# Mutating a nanobody against an Apilactobacillus ribosomal protein acetylating enzyme

Target enzyme: MFEVPEFEVNNQKVKLEATSENHAKDLYEAIDNDRQNMRKWLPWVDDMQSVEDEQDFIQYATVEMEKQKLLMLTIMVNNQPAGLIDLHSISNVSKHASVGYWLSSKFQGHGITTKALENITKIGFDVLELHKIIVLAAVDNSKSKAVPERLGFKHEATLSQHILVRDKFMDVDLYSKIK

Starting nanobody: QVQLQESGGGLVMTGGSLRLSCAVSGRTSDLYNVAWFRQAPGKEREFVSGMRWLGTSTYSADSVKDRFTISRDKTKNTVYLQMNSLKPEDTAVYYCAANTDYYYSSLFYAPDYDYWGQGTQVTVSS

Structure prediction before any mutation:
């Protein structure tokens, strides 16, 4: 078990908390409010049609975290669930993982996701003993790309037609940080 | 690796019922979604019904919503599709599918599925 510090961003208290079922209602509401924008990049958004769907996802995530295949943290803003950040696709043999994140549009534009990425990266290196951390973002998703760019992640490649979102293959930029 | 094997297809009269089974074996601990798709001659594969491997919520296409039910027997690693009130337009090859990537996948889209069974034919006669 690790301790993630509380930090302040633009007069808002932010902390990263292990995702749990009591976060489901607020997380679902944030997804539902931002649905049209989020679904452009994240195909799972279409699956989230109720609080119960978010609860089912959190139950899955809990099992995966127990297996050390996933680290999923709720981005808490002023003690309310406002988004998620995770380390997924964890390879314990090759010591790398990928980061995913989203944050409620209510709290975007204040550097919260950047600080969250910084903190989960430190956890990945110091606690999970990872060697390399990767962020993938669609080439046209400028808001998502800006997060690793602000933290000085290296742009290693553009991967042609790497993800399929509904009926479109999208190019993605690969950013990484090595310990 | 994950292996999927469908069974239970066959010929049935309009209004009848069938229950399809999908035996799931291999590295089942990695599964995220499991679903039934179907493909009629000359048509694309379409979503029928699906669920999270570890969840209880289910989803069905509007065309089958009140007639078909997906379920899972956790003790047998078997997924079922209960099909009631069958119509001739339900005639198709039915496929069981599963995937493992929760981040870039949706339950509804066939291309997001990595593992497929070989299919079982369902024919609904007038």
């Amino acid at each position: 078990m690790f301790e993630v510090p509380e930090f302040e961003v633009n007069n808002q208290k932010v902390k990263l908390e292990a995702t749990s079922e009591n976060h489901a209602k607020d997380l679902y509401e944030a997804i539902d409010n931002d649905r049209q924008n989020m679904r452009k990049w994240l195909p799972w958004v279409d699956d989230m049609q109720s609080v119960e769907d978010e609860q089912d996802f959190i139950q899955y995530a809990t099992v995966e975290m127990e297996k050390q295949k996933l680290l999923m943290l709720t981005i808490m803003v002023n003690n309310q669930p406002a988004g998620l950040i995770d380390l997924h696709s964890i390879s314990n043999v090759s010591k790398h993982a990928s980061v995913g994140y989203w944050l409620s549009s209510k709290f975007q534009g204040h550097g919260i996701t950047t600080k969250a990425l910084e903190n989960i990266t430190k956890i990945g290196f110091d606690v999970l003993e990872l060697h390399k951390i990767i962020v993938l973002a669609a080439v046209d998703n400028s808001k998502s790309k800006a997060v690793p760019e602000r933290l000085g992640f290296k742009h290693e490649a553009t991967l042609s037609q790497h993800i399929l979102v509904r009926d479109k293959f999208m190019d993605v930029d690969l950013y990484s940080k090595i310990k | 690796q994950v292996q999927l094997q469908e069974s239970g297809g066959g010929l049935v009269m309009t209004g009848g019922s069938l229950r399809l089974s999908c035996a799931v074996s291999g590295r089942t601990s990695d599964l995220y979604n499991v679903a039934w798709f179907r493909q009629a001659p000359g048509k694309e594969r379409e979503f029928v019904s699906g669920m999270r491997w570890l969840g209880t919520s289910t989803y069905s296409a509007d065309s089958v919503k009140d007639r078909f039910t997906i379920s899972r027997d956790k003790t047998k690693n078997t997924v079922y599709l209960q099909m009631n009130s069958l119509k001739p337009e339900d005639t198709a090859v039915y496929y069981c599918a599963a995937n493992t990537d929760y981040y870039y996948s949706s339950l509804f889209y066939a291309p997001d599925y990595d593992y497929w069974g070989q299919g079982t034919q369902v024919t609904v006669s007038s």

The site includes an acidic helical surface (target Asp46, Asp47, Asp53 and Asp56), a hydrophobic patch around Phe57 and Tyr60, and strands carrying His88 and Ile163. The binder meets it with loops CDR1, CDR2 and CDR3. Numbering is sequential along each chain, not by an antibody scheme, and all mutations are in the binder.

Structures and binding effects here are model predictions, so experiments might show otherwise.

## Mutant 1

In CDR3, Tyr103 to Glu and Tyr104 to Val replace rings that lie against target Leu42, His88 and Gly100, and against Ile163, respectively. The pair is likely a major setback. No reliable binding pose emerges, perhaps because this surface needs aromatic cover and target Asp86 disfavors a nearby acid.

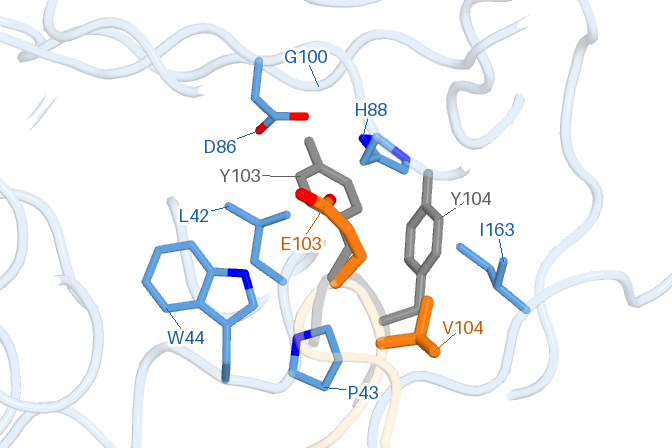
Tyr103 to Glu and Tyr104 to Val near target His88 and Ile163, with old side chains gray, new ones orange and target residues blue. These views use one predicted model apiece and draw its polar contacts as dashes; the description keeps to bonds found in a majority of the models.

## Mutant 2

Ser57 to Arg (CDR2) and Ser106 to Met (CDR3) replace serines that hydrogen-bond to target Asp56 and Asp47, respectively. The takeaway is that predicted binding deteriorates. Arg57 forms a salt bridge with target Asp53, but Met106 keeps only the packing against target Pro43, and binder Arg52 loses its salt bridge to Asp47. The longer side chains may displace their neighbors.

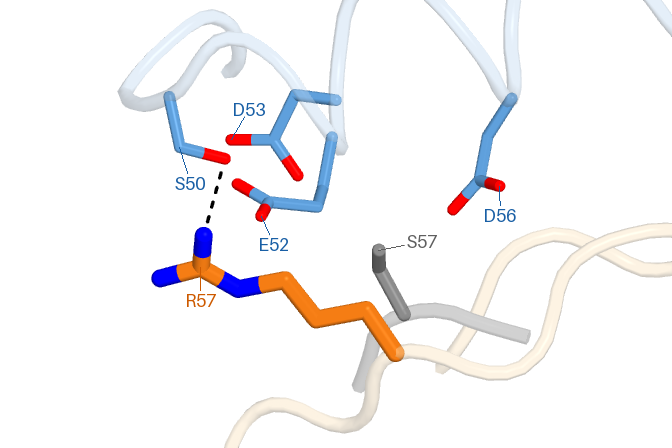
Ser57 to Arg beside target Ser50, Asp53 and Asp56.

## Mutant 3

Ser57 to Thr adds a methyl group to a residue whose backbone and hydroxyl bond to target Asp56. Given this mutation, the binder is expected to bind about as well as before. Thr57 preserves those bonds, which probably explains the tolerance. The starting sequence remains the best design so far.

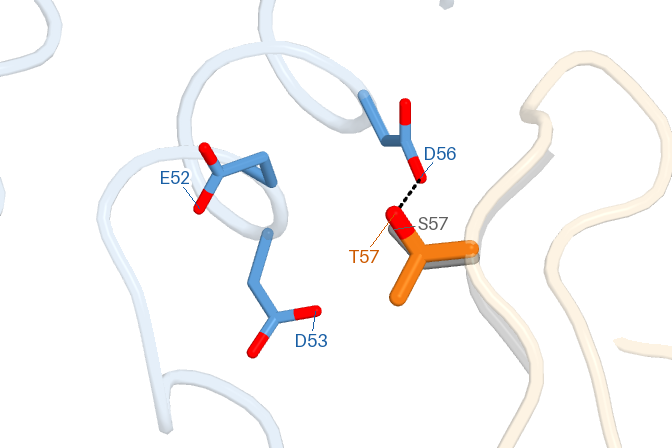
Ser57 to Thr beside target Glu52, Asp53 and Asp56.

## Mutant 4

Ser106 to His puts a ring where serine touches target Pro43 and Asp47. Under this mutation, predicted affinity falls sharply. The binder can no longer be placed with confidence, suggesting that this part of CDR3 has little spare room.

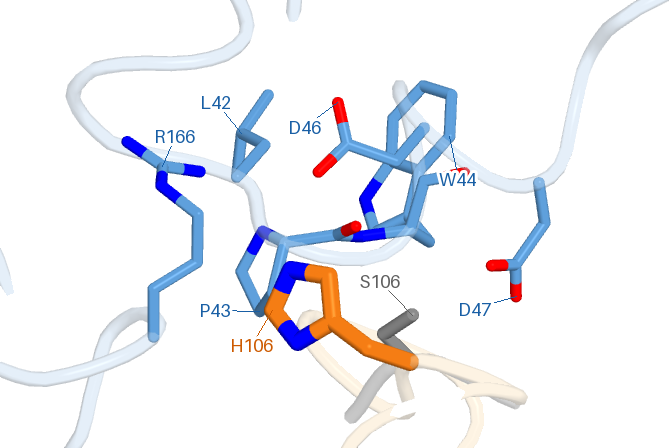
Ser106 to His, laid onto the earlier design's pose, near target Pro43, Trp44 and Asp47.

## Mutant 5

Tyr32 to Ile (CDR1) removes a ring from target Phe57 and Tyr60, while Tyr59 to Asn (CDR2) removes one hydrogen-bonded to target Asp53. If both are applied, binding is predicted to go down. Ile32 reaches only Tyr60, and Asn59 merely grazes the target. Both replacements may be too short to cover the original surfaces.

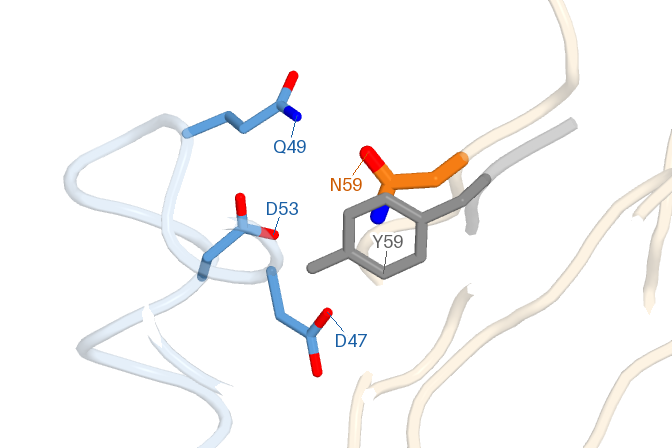
Tyr59 to Asn near target Asp47, Gln49 and Asp53.

## Mutant 6

Leu54 to Ile and Ser57 to Thr alter CDR2, where leucine rests on target Tyr60 and Val63 and serine bonds to Asp56. Modeling suggests that the binder gains affinity. Ile54 extends its packing to target Gln59, and Thr57 adds contact with target Glu52 and a hydrogen bond to Asp53. Since Thr57 alone is neutral, isoleucine's branching probably improves the fit, by itself or together with threonine. Both mutations are carried forward.

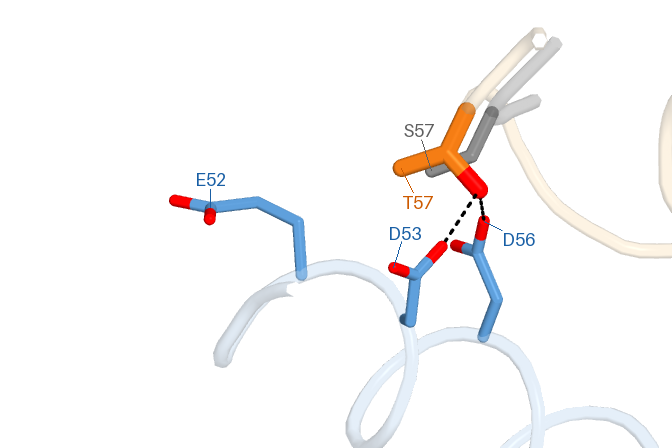
Ser57 to Thr with target Glu52, Asp53 and Asp56.

## Mutant 7

Tyr103 to Pro replaces the CDR3 ring lying against target His88 and Gly100. It is predicted to be a large setback relative to the best design so far. Pro103 still touches His88 and gains a backbone bond to target Trp44, but the Gly100 contact and binder Arg52's salt bridge disappear. Proline probably fills less space and reshapes the loop.

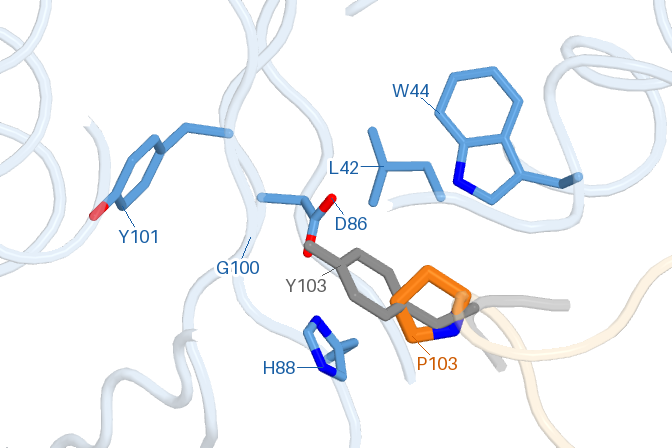
Tyr103 to Pro among target Trp44, His88 and Gly100.

## Mutant 8

Tyr59 to His changes a residue that touches target Gln49 and hydrogen-bonds to Asp53 and the Asp47 backbone. The takeaway here is that modeled binding improves. His59 keeps the Asp53 bond and trades the Asp47 bond for one to Gln49. A compact polar ring may suit this spot better than tyrosine while reaching farther than asparagine. His59 is carried forward.

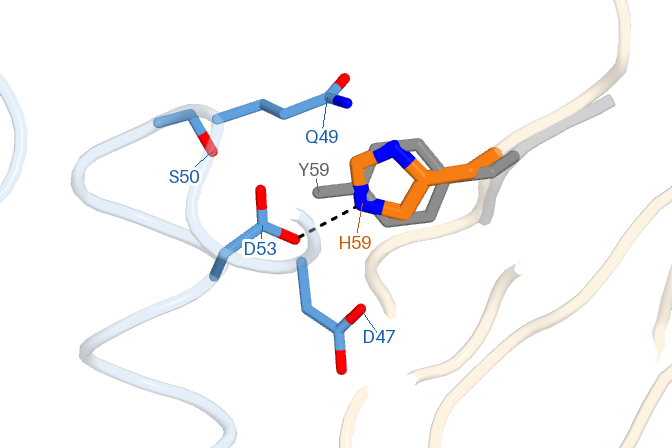
Tyr59 to His near target Asp47, Gln49 and Asp53.

## Mutant 9

Gly55 to Lys adds a side chain where CDR2 skims target Asp56 and Gln59, and Phe108 to Asn removes a CDR3 ring from target Asp46 and Gln49. Given both, the binder is expected to bind far worse. No dependable complex is predicted. Crowding at position 55, lost packing at 108, or both could be responsible.

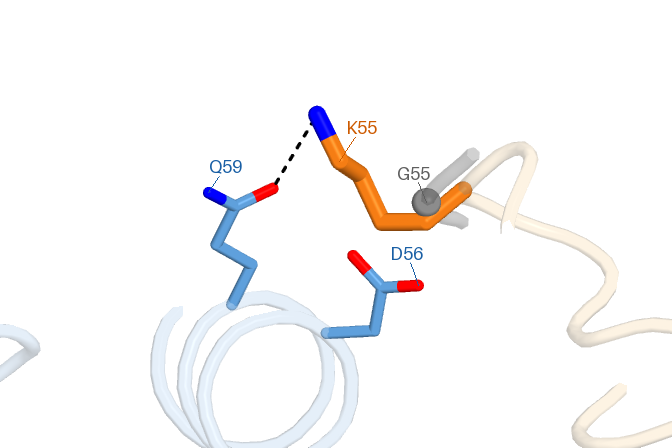
Gly55 to Lys beside target Asp56 and Gln59.

## Mutant 10

This mutant combines Asn33 to Arg in CDR1 with Tyr102 to Pro and Ala110 to Pro in CDR3. Asn33 only brushes target Asp47, and Ala110 makes no lasting contact. Tyr102 lies against target Phe57, Tyr60, Leu70 and Met72 and bonds to Asp86. Under these mutations, computed affinity goes up.

Arg33 forms a salt bridge with target Asp47, while binder Arg52 now pairs with target Asp53 and Asp56. Pro102 touches only target Tyr60, and Pro110 stays off the interface. Better charge pairing, perhaps helped by a stiffer CDR3, may outweigh the lost packing, though no single mutation can be credited. All three are carried forward.

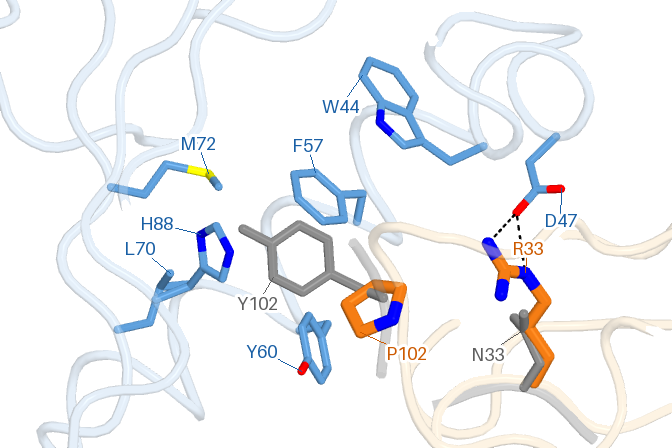
Tyr102 to Pro and Asn33 to Arg near target Asp47, Phe57 and Tyr60.

## Mutant 11

Arg52 to Ser replaces the CDR2 residue salt-bridged to target Asp53 and Asp56. If it is applied, predicted binding drops steeply. Ser52 still touches Asp56 but forms no salt bridge, suggesting that a long, positive side chain matters against this acidic helix.

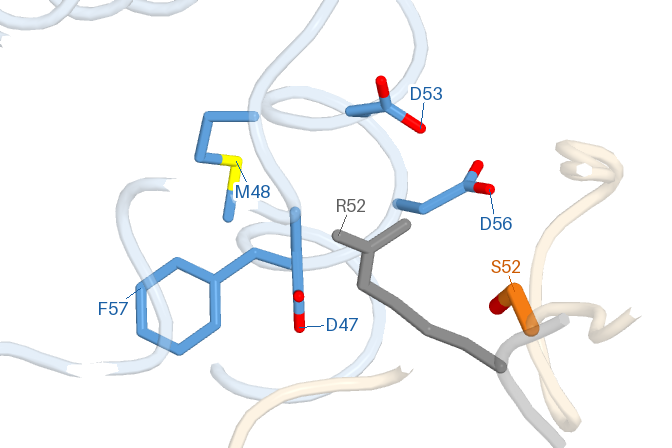
Arg52 to Ser near target Asp47, Asp53 and Asp56.

## Mutant 12

Gly55 to Tyr adds a ring at the edge of target Asp56 and Gln59, and Phe108 to His makes the ring on target Asp46 more polar. Modeling suggests a large loss of affinity. The binder has no convincing pose. As in mutant 9, bulk at position 55 and polarity at 108 are plausible causes that cannot be separated.

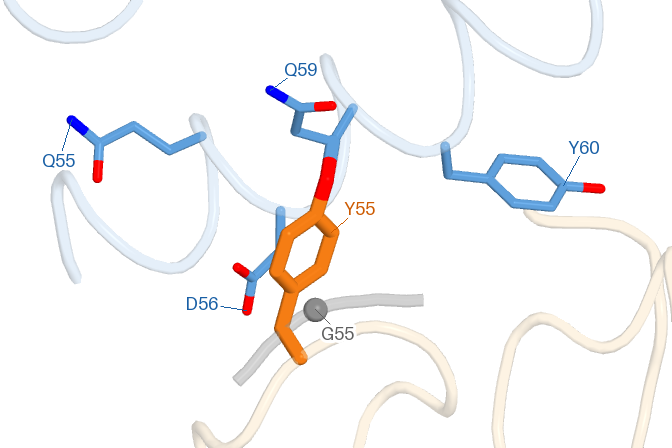
Gly55 to Tyr beside target Asp56, Gln59 and Tyr60.

## Mutant 13

Tyr32 to Glu and Tyr103 to Gly replace rings resting on target Phe57 and Tyr60, and on His88, respectively. The pair is likely a severe setback. Glu32 keeps only Tyr60, Gly103 just brushes target Trp44, and binder Arg52 loses its salt bridges. Removing both rings may unsettle the pose, and glutamate is a poor match for an aromatic patch bordered by acids.

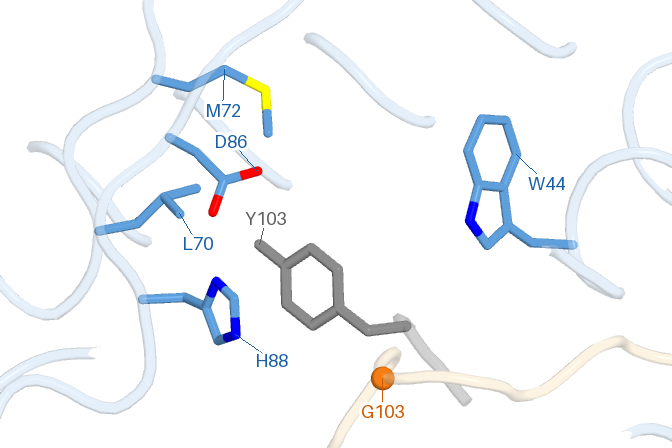
Tyr103 to Gly near target Trp44, Asp86 and His88.

## Mutant 14

Arg33 to Asn and His59 to Tyr restore starting residues, alongside Pro102 to Trp. Beforehand, Arg33 pairs with target Asp47, His59 meets target Gln49 and Asp53, and Pro102 touches target Tyr60. The predicted takeaway is that binding deteriorates. Trp102 spreads across the hydrophobic patch to target His88, but the salt bridges to Asp47 and Asp53 are lost. Broader packing apparently does not make up for the other changes.

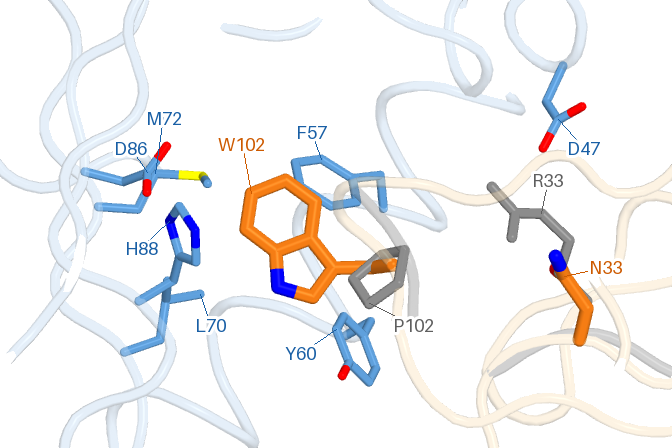
Pro102 to Trp and Arg33 to Asn near target Asp47, Tyr60 and His88.

## Mutant 15

Arg52 to Glu reverses the charge facing target Asp53 and Asp56, and Tyr104 to Asp replaces the ring on target Ile163. Given both, the binder is expected to bind much worse. No trustworthy pose results, plausibly because Glu52 repels the acidic helix and Asp104 suits a nonpolar partner poorly.

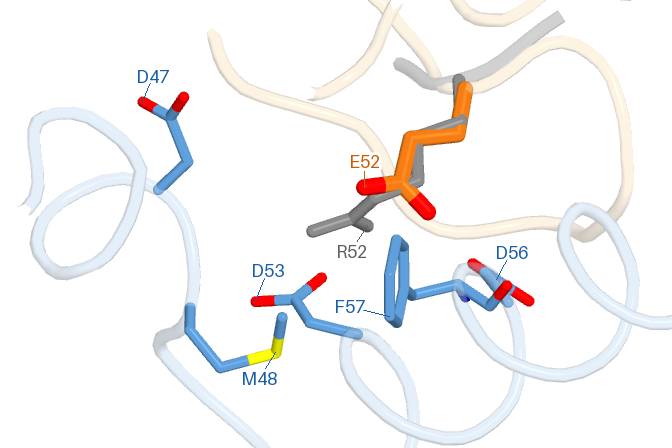
Arg52 to Glu near target Asp47, Asp53 and Asp56.

## Mutant 16

Tyr32 to Asp, Ser105 to Lys and Phe108 to Leu change residues that meet, in turn, target Phe57 and Tyr60, the Trp44 backbone, and Asp46. Under these mutations, predicted affinity goes down. Leu108 keeps its contact, but Asp32 loses Phe57, Lys105 loses the backbone hydrogen bond, and binder Arg52's salt bridges break. Any of these losses could contribute.

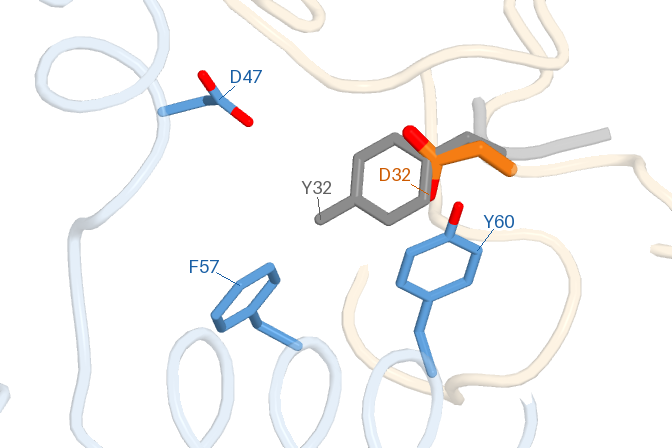
Tyr32 to Asp near target Asp47, Phe57 and Tyr60.

## Mutant 17

Ser29 to Asp changes a CDR1 residue lightly touching target Lys67, and Ser105 to Trp changes the backbone partner of target Trp44. If both are applied, binding is expected to weaken. Asp29 stays peripheral, Trp105 loses the backbone bond, and binder Arg52 loses its bridge to target Asp56. As with lysine, bulk at position 105 may hold the backbones apart.

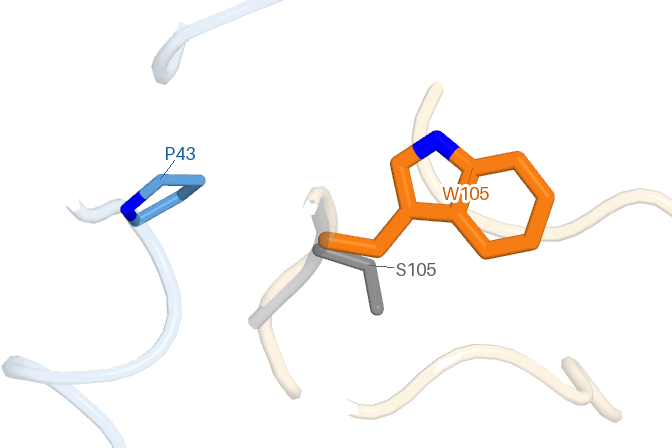
Ser105 to Trp beside target Pro43.

## Mutant 18

Ser29 to Asn and Gly55 to Ser alter residues in faint contact with target Lys67, and with Asp56 and Gln59, respectively. Modeling suggests that the binder loses affinity. Asn29 makes no consistent contact. Ser55 bonds to Asp56, but binder Thr56 loses its backbone bond to that residue and Thr57 releases target Glu52. Even a small side chain at position 55 may disturb CDR2.

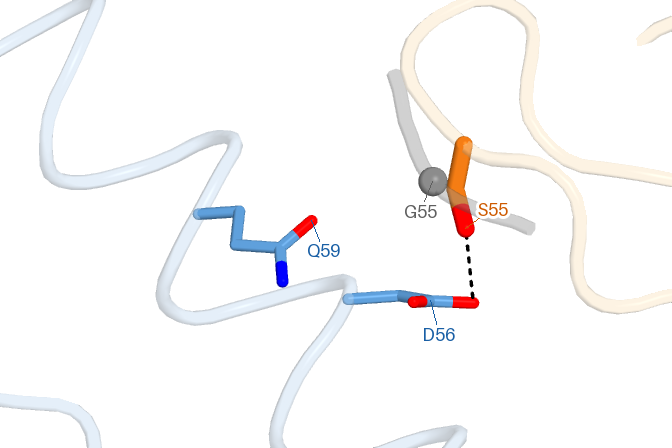
Gly55 to Ser beside target Asp56 and Gln59.

## The final design and what the target favors

Mutant 10 is the best overall and is predicted to bind far better than the start. It carries Asn33 to Arg, Leu54 to Ile, Ser57 to Thr, Tyr59 to His, Tyr102 to Pro and Ala110 to Pro.

Final sequence: QVQLQESGGGLVMTGGSLRLSCAVSGRTSDLYRVAWFRQAPGKEREFVSGMRWIGTTTHSADSVKDRFTISRDKTKNTVYLQMNSLKPEDTAVYYCAANTDPYYSSLFYPPDYDYWGQGTQVTVSS

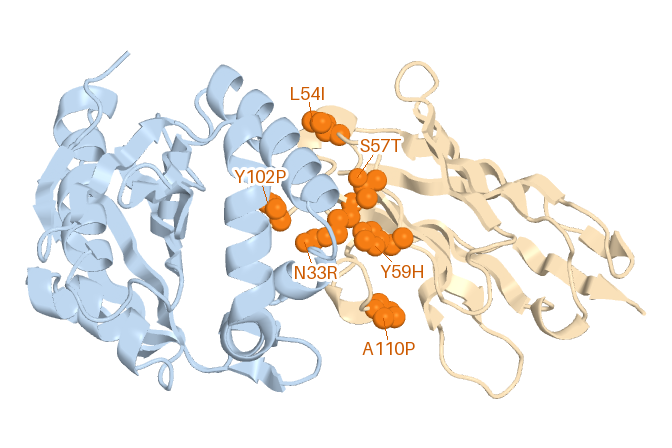
The final complex, with the target pale blue, the binder pale orange and side chains that differ from the start as orange spheres.

The predictions favor well-placed positive charge against the acidic helices, with binder Arg33 facing target Asp47 and binder Arg52 facing Asp53 and Asp56. The evidence is most direct for Arg52. Nearby, they favor hydrogen bonding from binder Thr57 and His59. They also favor nonpolar cover from binder Tyr32 and Ile54 around target Tyr60, and rings at binder positions 103, 104 and 108, although only 103 is tested alone. Position 102 need not be large when Arg33 and Pro110 are present.

The predictions disfavor bulk at binder Ser106 and, less certainly because the mutations come in combination, anything larger than Gly55 or Ser105. Mutants with acids at positions 32, 52, 103 or 104 all fare poorly. So do those adding positive charge at 55, 57 or 105, which suggests that charge helps only where it fits without disturbing neighboring contacts.